# A nanobody against a DUF3298 domain-containing protein

A glutamate on one of the target's strands gave this site its character: an acidic side chain in the company of tryptophans, prolines and a nearby lysine. The target was a DUF3298 domain-containing protein from Actinomycetota, and the binder was a nanobody of 124 residues. All structures here were computed, and the effect of each mutation was inferred from them rather than measured.

Target sequence: MCSDWRCAEHDAVLPFHVAEHISREIVDAARMQLRVPLWCPWPMLPGWTVTGVAWVGDDRTRGRGSAVACSGPAPLGGAADVLLIAEEPGMGLGPRFAGLDAPDLGPLVPERMAATAAQAKVRAAGHETPMWAIDTRDDRSVYVGEAKGVWLYAVAWPASAGYVLAEHVTLHDLAEFVPNELVYGAPSPYLHGSA

Starting nanobody: QVQLQESGGGLVQAGGSLRLSCAASGRTFSRYIMGWFRQAPGKEREFVAAVTALGLFTYYADSVKGRFTISRDNAKNTVFLQMNSLKPEDTAVYYCAGMESGAGEFTPENFDYWGKGTQVTVSS

Structure prediction before any mutation:
């Protein structure tokens, strides 16, 4: 049977792993499984916590897609939730949470990215990383770019929380090390539920 | 284990065009920055152009901007260098090279994989 991310007659089926709880030990265990970055805002925005971690892969392939969930106060009031996703092409993790009905961006999004100026920037592991907004569902904001040789997705709920991502947020790769100062919170409603 | 093989070199008159190809075998290059360097006799190997792993960004040496275009086809594990408006000063051996993303500046020391090179000669 096919996974939610890949369903083709000859495609490999890769397990999706979502941690039931979040702690430093769980993040350490997850990062050891990965061959892609594990992006997290660092320093954390005031009042923000890490609320989940997930990855796609198995022992043979290792993690070919990863996600970190964070939550905190939105600048315009209320709460915001963010997913930061790193994935090799074709894993489908980013497109799933972006609200696309396909395992990849299709050809039109990359063509637009090559033809237009980026709408946002993040600093990923010390490198300025341009990001392009993607039109998808109206309940979220989605930005896509390239960092460390793979796709980088940033997804924010509600859509107005995309402002947080557009303001040059700094991302740290937790696969390199996990800061002792990270704060962990309640499980993400989007990573553990129907998004 | 990655092997790089260039093709498309040759002799061309000034003002002419050539297209170089670089085929990769072994592991896929989907995670690598790919680039072209060149070396004229008696000179150090110099950077020509690079393209990022997903193909979103390209970089060029000032001496070739506007005349050369780098591209890649990850489905075929192939990198191309389109060279237009060639000058005698472009005469060199051209090398395809690959580096891991995030490794830093485009210097020969940061590239881990190299092809054997292909000769380009531009006659005046």
């Amino acid at each position: 049977m096919c996974s939610d991310w890949r369903c083709a007659e000859h495609d490999a089926v890769l397990p999706f792993h979502v941690a039931e709880h979040i702690s430093r030990e769980i993040v350490d265990a997850a990062r050891m499984q990965l061959r892609v970055p594990l992006w997290c805002p660092w320093p954390m925005l005031p009042g923000w916590t890490v609320t989940g971690v997930a990855w796609v892969g198995d022992d043979r392939t290792r993690g070919r897609g990863s996600a970190v969930a964070c939550s905190g106060p939105a600048p315009l009031g209320g709460a915001a939730d963010v997913l930061l996703i790193a994935e090799e092409p074709g894993m489908g993790l980013g497109p799933r949470f972006a609200g696309l009905d396909a395992p990849d961006l299709g050809p039109l999004v990359p063509e637009r990215m090559a033809a237009t100026a980026a709408q946002a920037k993040v600093r990923a592991a010390g490198h300025e990383t341009p990001m392009w907004a993607i039109d998808t569902r109206d309940d979220r904001s989605v930005y896509v770019g390239e960092a460390k040789g793979v796709w980088l997705y940033a997804v924010a709920w509600p859509a107005s929380a995309g402002y947080v991502l557009a303001e040059h947020v700094t991302l740290h790769d937790l696969a390199e090390f996990v800061p002792n100062e990270l704060v962990y919170g309640a499980p993400s409603p989007y990573l553990h539920g129907s998004a | 284990q990655v092997q790089l093989q260039e093709s498309g070199g040759g002799l061309v008159q000034a003002g002419g065009s050539l297209r170089l190809s670089c085929a990769a075998s072994g592991r896929t290059f989907s995670r690598y920055i790919m680039g072209w360097f060149r070396q004229a006799p008696g000179k150090e190997r110099e950077f020509v152009a690079a393209v990022t792993a997903l193909g979103l960004f390209t970089y060029y040496a000032d001496s070739v901007k506007g005349r050369f275009t780098i591209s890649r086809d990850n489905a075929k594990n192939t990198v191309f260098l389109q060279m237009n408006s060639l000058k005698p000063e472009d005469t060199a051996v051209y090398y395809c090279a690959g580096m891991e993303s995030g490794a830093g500046e485009f210097t020969p020391e940061n590239f881990d994989y190299w092809g054997k090179g292909t000769q380009v000669t531009v006659s005046s």

Residues are numbered sequentially along each chain, without an antibody numbering scheme. Each step made one mutation in the parent, meaning the best design up to that point.

## CDR2 and the target's Glu146

The first step was T52S, in the nanobody's CDR2. No contacts could be assigned to Thr52, because the starting design had no reliable placement on the target. Predicted binding with T52S improved greatly, and this design became the parent. The nanobody now took up a defined position, with its Ser52 hydrogen-bonded to the target's Glu146. Serine and threonine both carry a hydroxyl, so the difference probably lay in threonine's extra methyl group, which may have crowded the loop or turned the hydroxyl away from its partner.

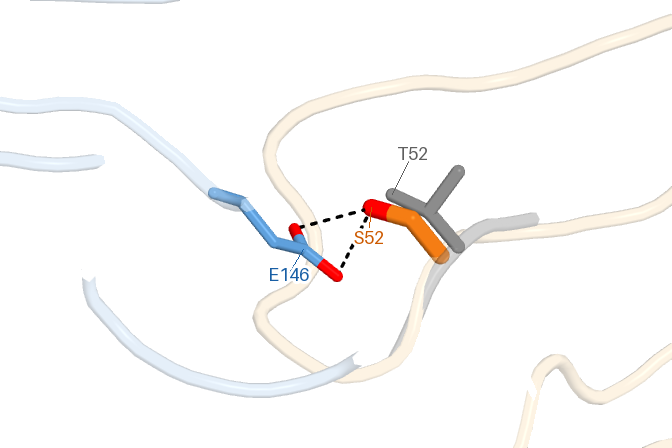
T52S beside the target's Glu146, with the old side chain in gray, the new one in orange and the target in blue. These views use one predicted model apiece and draw its polar contacts as dashes; the description keeps to bonds found in a majority of the models.

L56A shortened the CDR2 leucine that lay against the target's Pro110, Met113, Gly145 and Glu146. With this mutation built in, the target was predicted to find the nanobody a far looser partner, and Leu56 stayed. The variant could no longer be placed with confidence. Alanine lacks the reach to cover that partly nonpolar surface, and the leucine's packing was probably needed to hold the loop on the target.

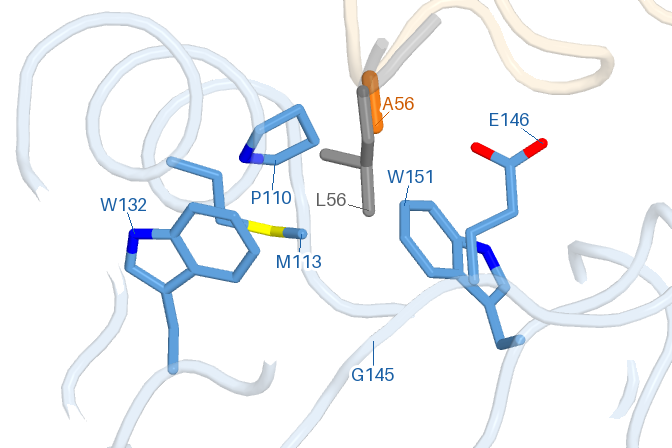
L56A among the target's Pro110, Met113, Trp132, Gly145, Glu146 and Trp151.

## Along CDR3

G102D put an aspartate in CDR3, at a glycine that had no consistent contact with the target. Under G102D, computed binding was better, and the mutation was carried forward. Asp102 rested against the target's Lys148, and over in CDR2, Leu56 picked up a contact with the target's Trp132. A carboxylate near a lysine should be electrostatically welcome, although no salt bridge was seen. Replacing glycine may also have made the loop less mobile.

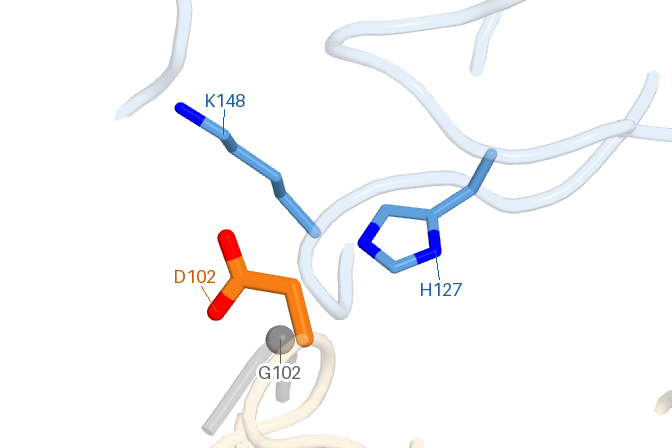
G102D with the target's His127 and Lys148.

Farther along CDR3, T107I replaced a threonine that made no lasting contact with the target. The mutation had essentially no effect on the modelled interaction, and the parent kept Thr107. The isoleucine found no partner either. Elsewhere, the nanobody's Arg31 lost its hydrogen bond to the backbone of the target's Lys148, which suggested that this particular bond counted for little.

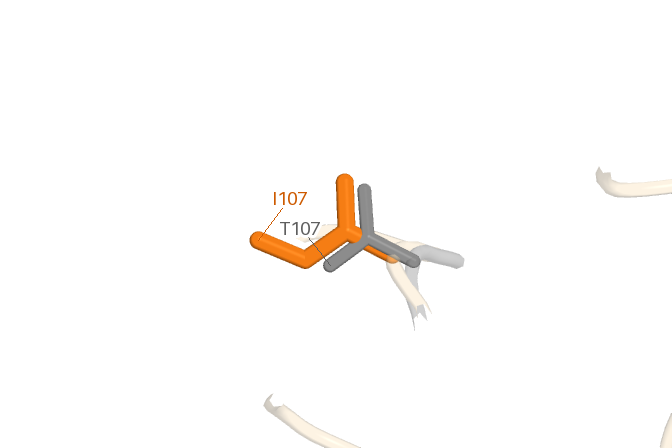
T107I, with no target residue near enough to be drawn.

## CDR1 and CDR2 opposite the target's glutamates

S52A removed the hydroxyl through which the nanobody's Ser52 bonded to the target's Glu146. Predicted binding with S52A worsened sharply, so the serine was retained. The alanine variant had no dependable position on the target. Read alongside the first step, this argued that smallness alone was insufficient: the position seemed to need a hydroxyl, carried on an unbranched side chain.

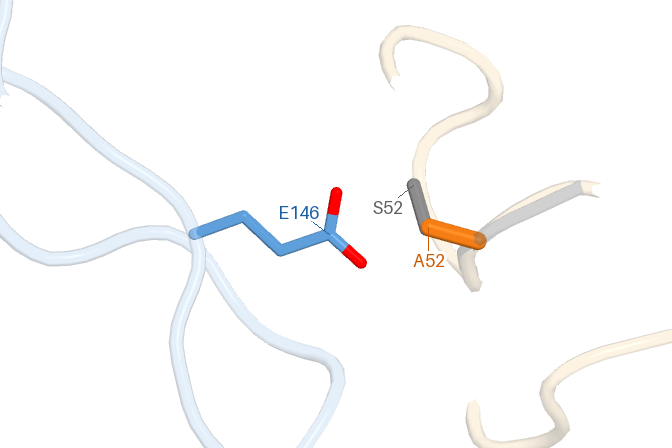
S52A near the target's Glu146, with the variant laid onto the parent's pose.

R31Y moved the run to CDR1. There Arg31 formed a salt bridge with the target's Glu88, hydrogen-bonded to the target backbone at Arg35 and Lys148, and leaned on its Val150. With tyrosine in that place, the nanobody was expected to be a much looser partner, and the mutation was dropped. Tyr31 still touched Val150, and it both packed against Glu88 and hydrogen-bonded to it, but the salt bridge and backbone bonds were gone. A neutral phenol was probably a poor substitute for a guanidinium group, which can offset an acid's charge while donating hydrogen bonds in several directions.

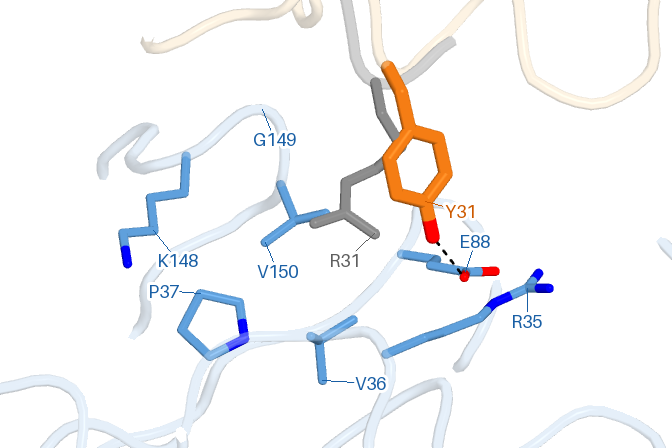
R31Y with target residues including Arg35, Glu88, Lys148 and Val150.

Back in CDR2, L54K changed a leucine that nestled against the target's Pro89, Glu146, Val150 and Trp151, while its backbone hydrogen-bonded to Glu146. Under L54K, modelled binding was far worse, and the parent stood. No trustworthy arrangement of the complex emerged. Despite the neighboring glutamate, this patch was largely hydrophobic, and the likely problem was the cost of stripping water from a charged amine to fit it there.

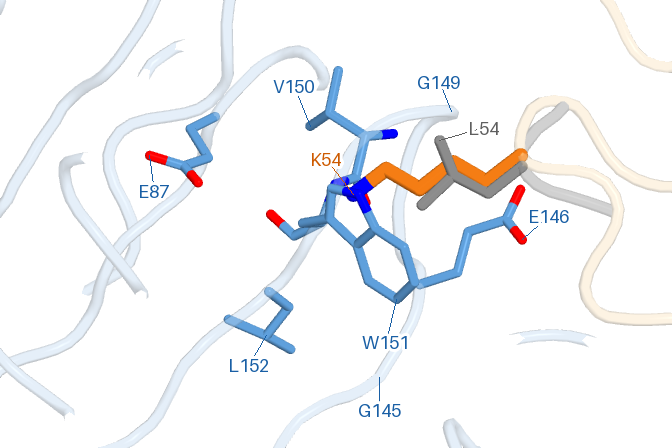
L54K, laid onto the parent's pose, with target residues including Glu146, Val150 and Trp151.

S52L put a bulky hydrocarbon in place of the CDR2 serine bonded to the target's Glu146. The mutation was computed to be strongly unfavorable and was not kept. Leu52 pressed against the target's His127 and Glu146 without the hydrogen bond, and the nanobody shifted. Its Phe57 gained contacts with the target's Met113, Gly145 and Glu146, while its Arg31 let go of the target's Val150 and the backbone of Arg35 and Lys148. Apparently the leucine could be accommodated only by moving the binder, and the new packing did not repay the losses.

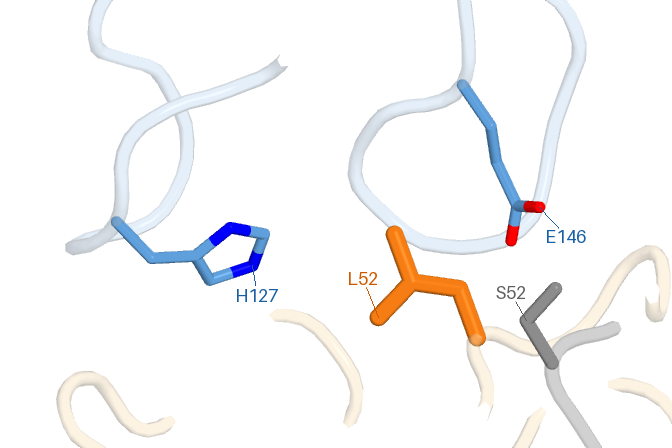
S52L beside the target's His127 and Glu146.

## CDR3 and the target's Lys148

S101K lengthened and charged a CDR3 serine that sat against the target's Lys148. Predicted binding with S101K worsened, and Ser101 remained. Lys101 made no persistent contact with the target. Repulsion between the two lysines may have contributed, but the simpler reading was that a long side chain could not reproduce the serine's close fit.

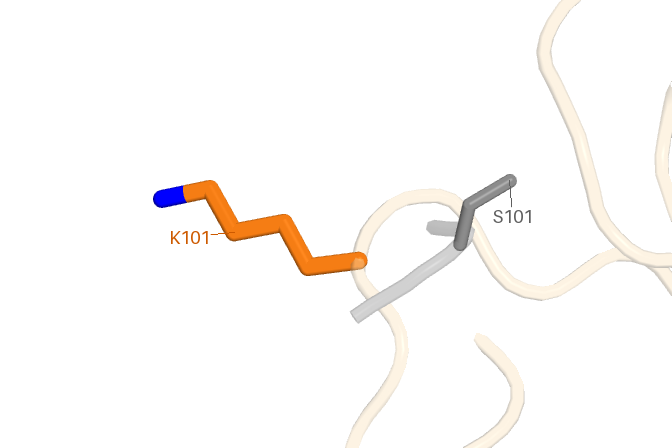
S101K, with the parent laid onto the variant's pose and no target residue close enough to show.

S101Y tried an uncharged aromatic ring at the same serine, next to the target's Lys148. The target was predicted to find this variant a looser partner too, so the parent was unchanged. Tyr101 likewise failed to keep hold of the target. Since a neutral residue and a positive one both lost the contact, size looked a better common explanation than charge.

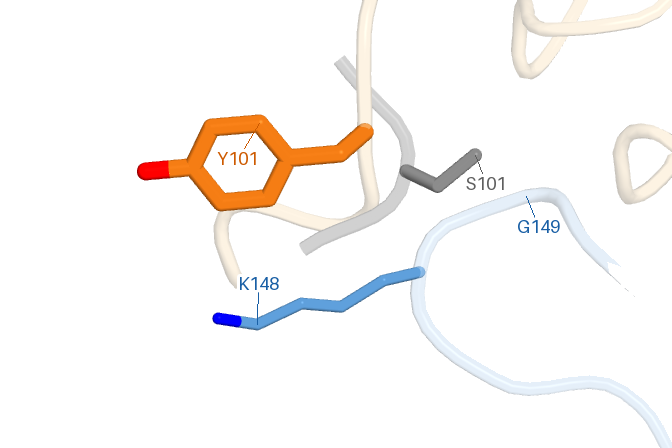
S101Y with the target's Lys148 and Gly149.

## CDR1 near the target's Gly149

S30G removed the side chain of a CDR1 serine that only grazed the target's Gly149. Under S30G, computed binding was practically unaffected, and the serine stayed in the parent. Gly30 brushed the same residue just as lightly, so the serine's side chain appeared to add little to the interface.

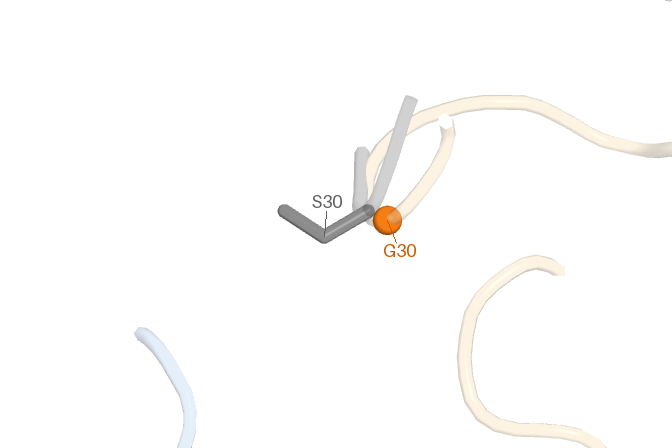
S30G, with no target residue within drawing distance.

## Around the target's prolines and tryptophans

F57Y added a hydroxyl to the CDR2 phenylalanine that lay on the target's Pro130 and Trp132. The mutation was predicted to be favorable, and it joined T52S and G102D in the parent. Tyr57 preserved the ring's contacts, added packing against the target's Glu146, and hydrogen-bonded to the target backbone at Pro130 and Glu146. The nanobody's Leu56 meanwhile lost touch with the target's Pro110. The gain most likely came from satisfying backbone polar groups at the ring's edge without sacrificing the aromatic packing.

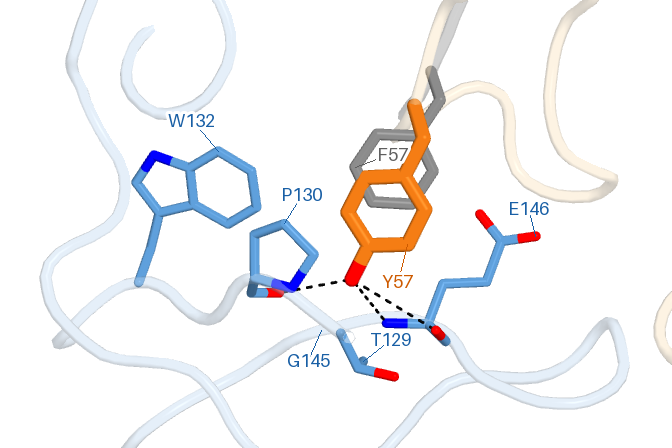
F57Y among the target's Thr129, Pro130, Trp132, Gly145 and Glu146.

In this new parent, L54V shortened the CDR2 leucine that contacted the target's Pro89, Glu146, Val150 and Trp151. Modelled binding with L54V worsened greatly, and the leucine was kept. Val54 held the backbone hydrogen bond and most of the packing but no longer reached Pro89. The nanobody also gained a bond from its Gly55 backbone to Glu146, and its Leu56 regained the target's Pro110, without rescuing the result. Being hydrophobic was evidently not enough, and the side chain probably had to span the patch as far as the proline.

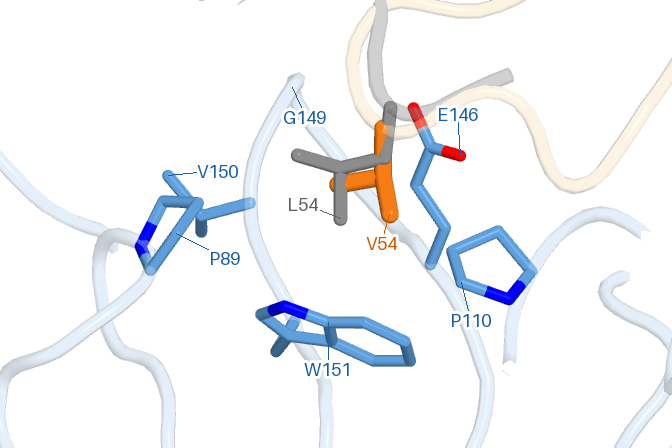
L54V with target residues including Pro89, Glu146, Val150 and Trp151.

L54M offered a longer, unbranched side chain in place of that leucine, on the same patch around the target's Pro89 and Trp151. With methionine there, the nanobody was expected to be a looser partner, though the loss was smaller than with valine, and it was not adopted. Met54 reproduced all of the leucine's contacts, and the nanobody's Leu56 again reached the target's Pro110. The contacts therefore did not explain the decline; the cost of ordering a more flexible side chain was one possibility.

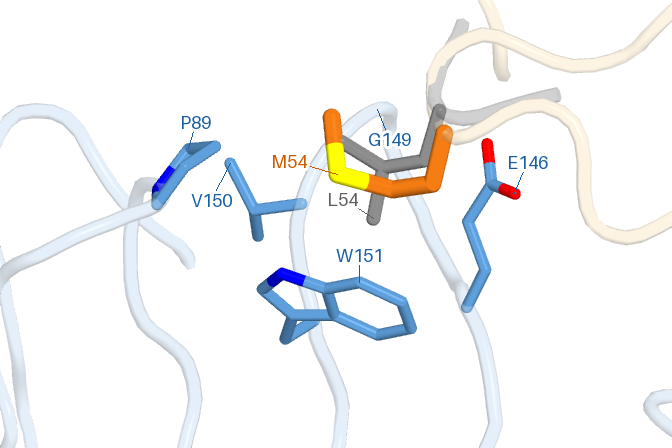
L54M against the target's Pro89, Glu146, Gly149, Val150 and Trp151.

## CDR1 and CDR2 around the target's Gly149 and Val150

S30P placed a proline in CDR1, where Ser30 made only glancing contact with the target's Gly149. Under S30P, predicted binding was about the same, and the parent was left alone. Pro30 had no regular contact with the target. That both flexible glycine and rigid proline were tolerated suggested that the interface asked little of this position.

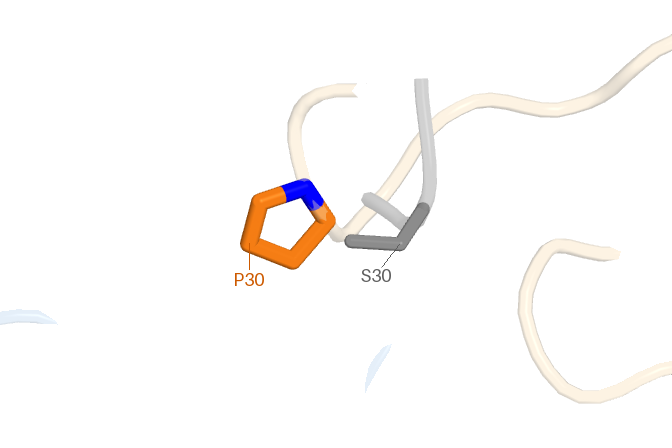
S30P, with no target residue lying close enough to appear.

L54I moved the branch point of the CDR2 leucine that covered the target's Pro89, Glu146, Val150 and Trp151. The mutation had no appreciable effect on computed binding, so Leu54 remained. Ile54 touched all the same residues, including Pro89, and kept the backbone bond to Glu146. As with valine, the nanobody's Gly55 backbone bonded to Glu146 and its Leu56 met the target's Pro110. Because isoleucine branches like valine but is a carbon longer, the comparison pointed to short reach, more than branching, as valine's weakness.

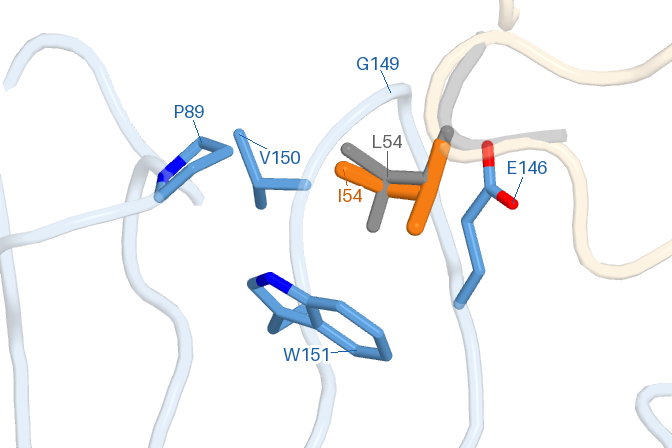
L54I with the target's Pro89, Glu146, Gly149, Val150 and Trp151.

G55T gave a side chain to the CDR2 glycine that just skimmed the target's Glu146. Predicted binding with G55T worsened markedly, and the glycine was retained. Thr55 itself was well engaged, touching the target's Met113, Trp132, Gly145 and Trp151 and bonding to Glu146 through both backbone and side chain. But the nanobody had moved. Its Asp102 now packed against and hydrogen-bonded to the target's His127, its Arg31 lost the target's Val150 and Arg35 backbone, and its Ala53 left the target's Gly149. Glycine probably allowed a close approach or a loop shape that threonine could not, so local gains came at the expense of the overall fit.

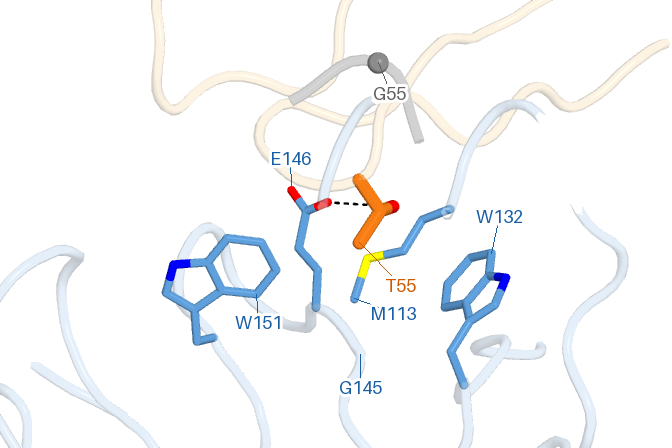
G55T with the target's Met113, Trp132, Gly145, Glu146 and Trp151, the parent being laid onto the variant's pose.

R31T put a short polar residue in CDR1. In the current parent, Arg31 paired with the target's Glu88, bonded to the backbone of its Arg35, and lay along its Gly149 and Val150. The target was predicted to find the threonine variant a looser partner, and the arginine stayed. Thr31 made no stable contact, presumably because it was too short and had no charge to offer Glu88. The penalty was milder than with tyrosine, which the contacts did not explain, although the two mutations were made in different parents.

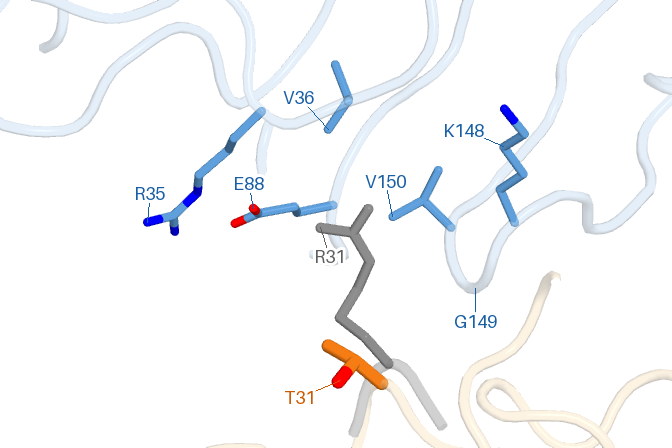
R31T with the target's Arg35, Val36, Glu88, Lys148, Gly149 and Val150.

## The interface as a whole

The best design carried T52S, F57Y and G102D. It was predicted to bind far better than the starting nanobody, and its interface was modelled with confidence.

Final nanobody: QVQLQESGGGLVQAGGSLRLSCAASGRTFSRYIMGWFRQAPGKEREFVAAVSALGLYTYYADSVKGRFTISRDNAKNTVFLQMNSLKPEDTAVYYCAGMESDAGEFTPENFDYWGKGTQVTVSS

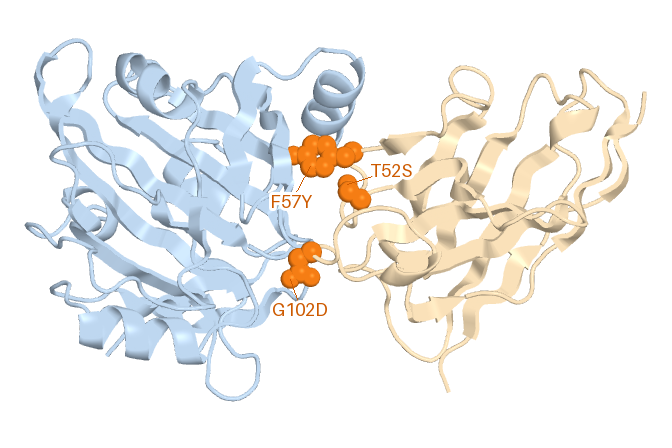
The whole final complex, with the target in pale blue, the nanobody in pale orange and the side chains that differ from the start as orange spheres.

Above all, the predictions favored a binder that surrounded the target's Glu146 with CDR2. The nanobody's Ser52 hydrogen-bonded to it, as did the backbone of Ala53, Leu54 and Leu56, while Tyr57 reached the glutamate's own backbone. Binder position 52 called for a small, unbranched side chain with a hydroxyl, and position 55 fared far better as glycine than as threonine.

Around that polar center, the predictions favored well-fitted hydrophobic packing. That meant leucine or isoleucine at binder position 54 to reach the target's Pro89, Val150 and Trp151, leucine at 56 against the target's Met113, and tyrosine at 57 to combine backbone hydrogen bonds with ring contacts on the target's Pro130 and Trp132.

On the flanks, they favored complementary charges: arginine at binder position 31 for the target's Glu88, and aspartate at 102, next to a small serine at 101, for the target's Lys148. That aspartate also lay near the target's Glu176, a like charge that may have limited its benefit. Binder positions 30 and 107 were indifferent to the mutations tried. The changes to avoid, on these predictions, were added bulk at 52, 55 or 101, loss of the hydroxyl at 52, a shorter side chain at 54 or 56, a charged or more flexible one at 54, and loss of the arginine at 31.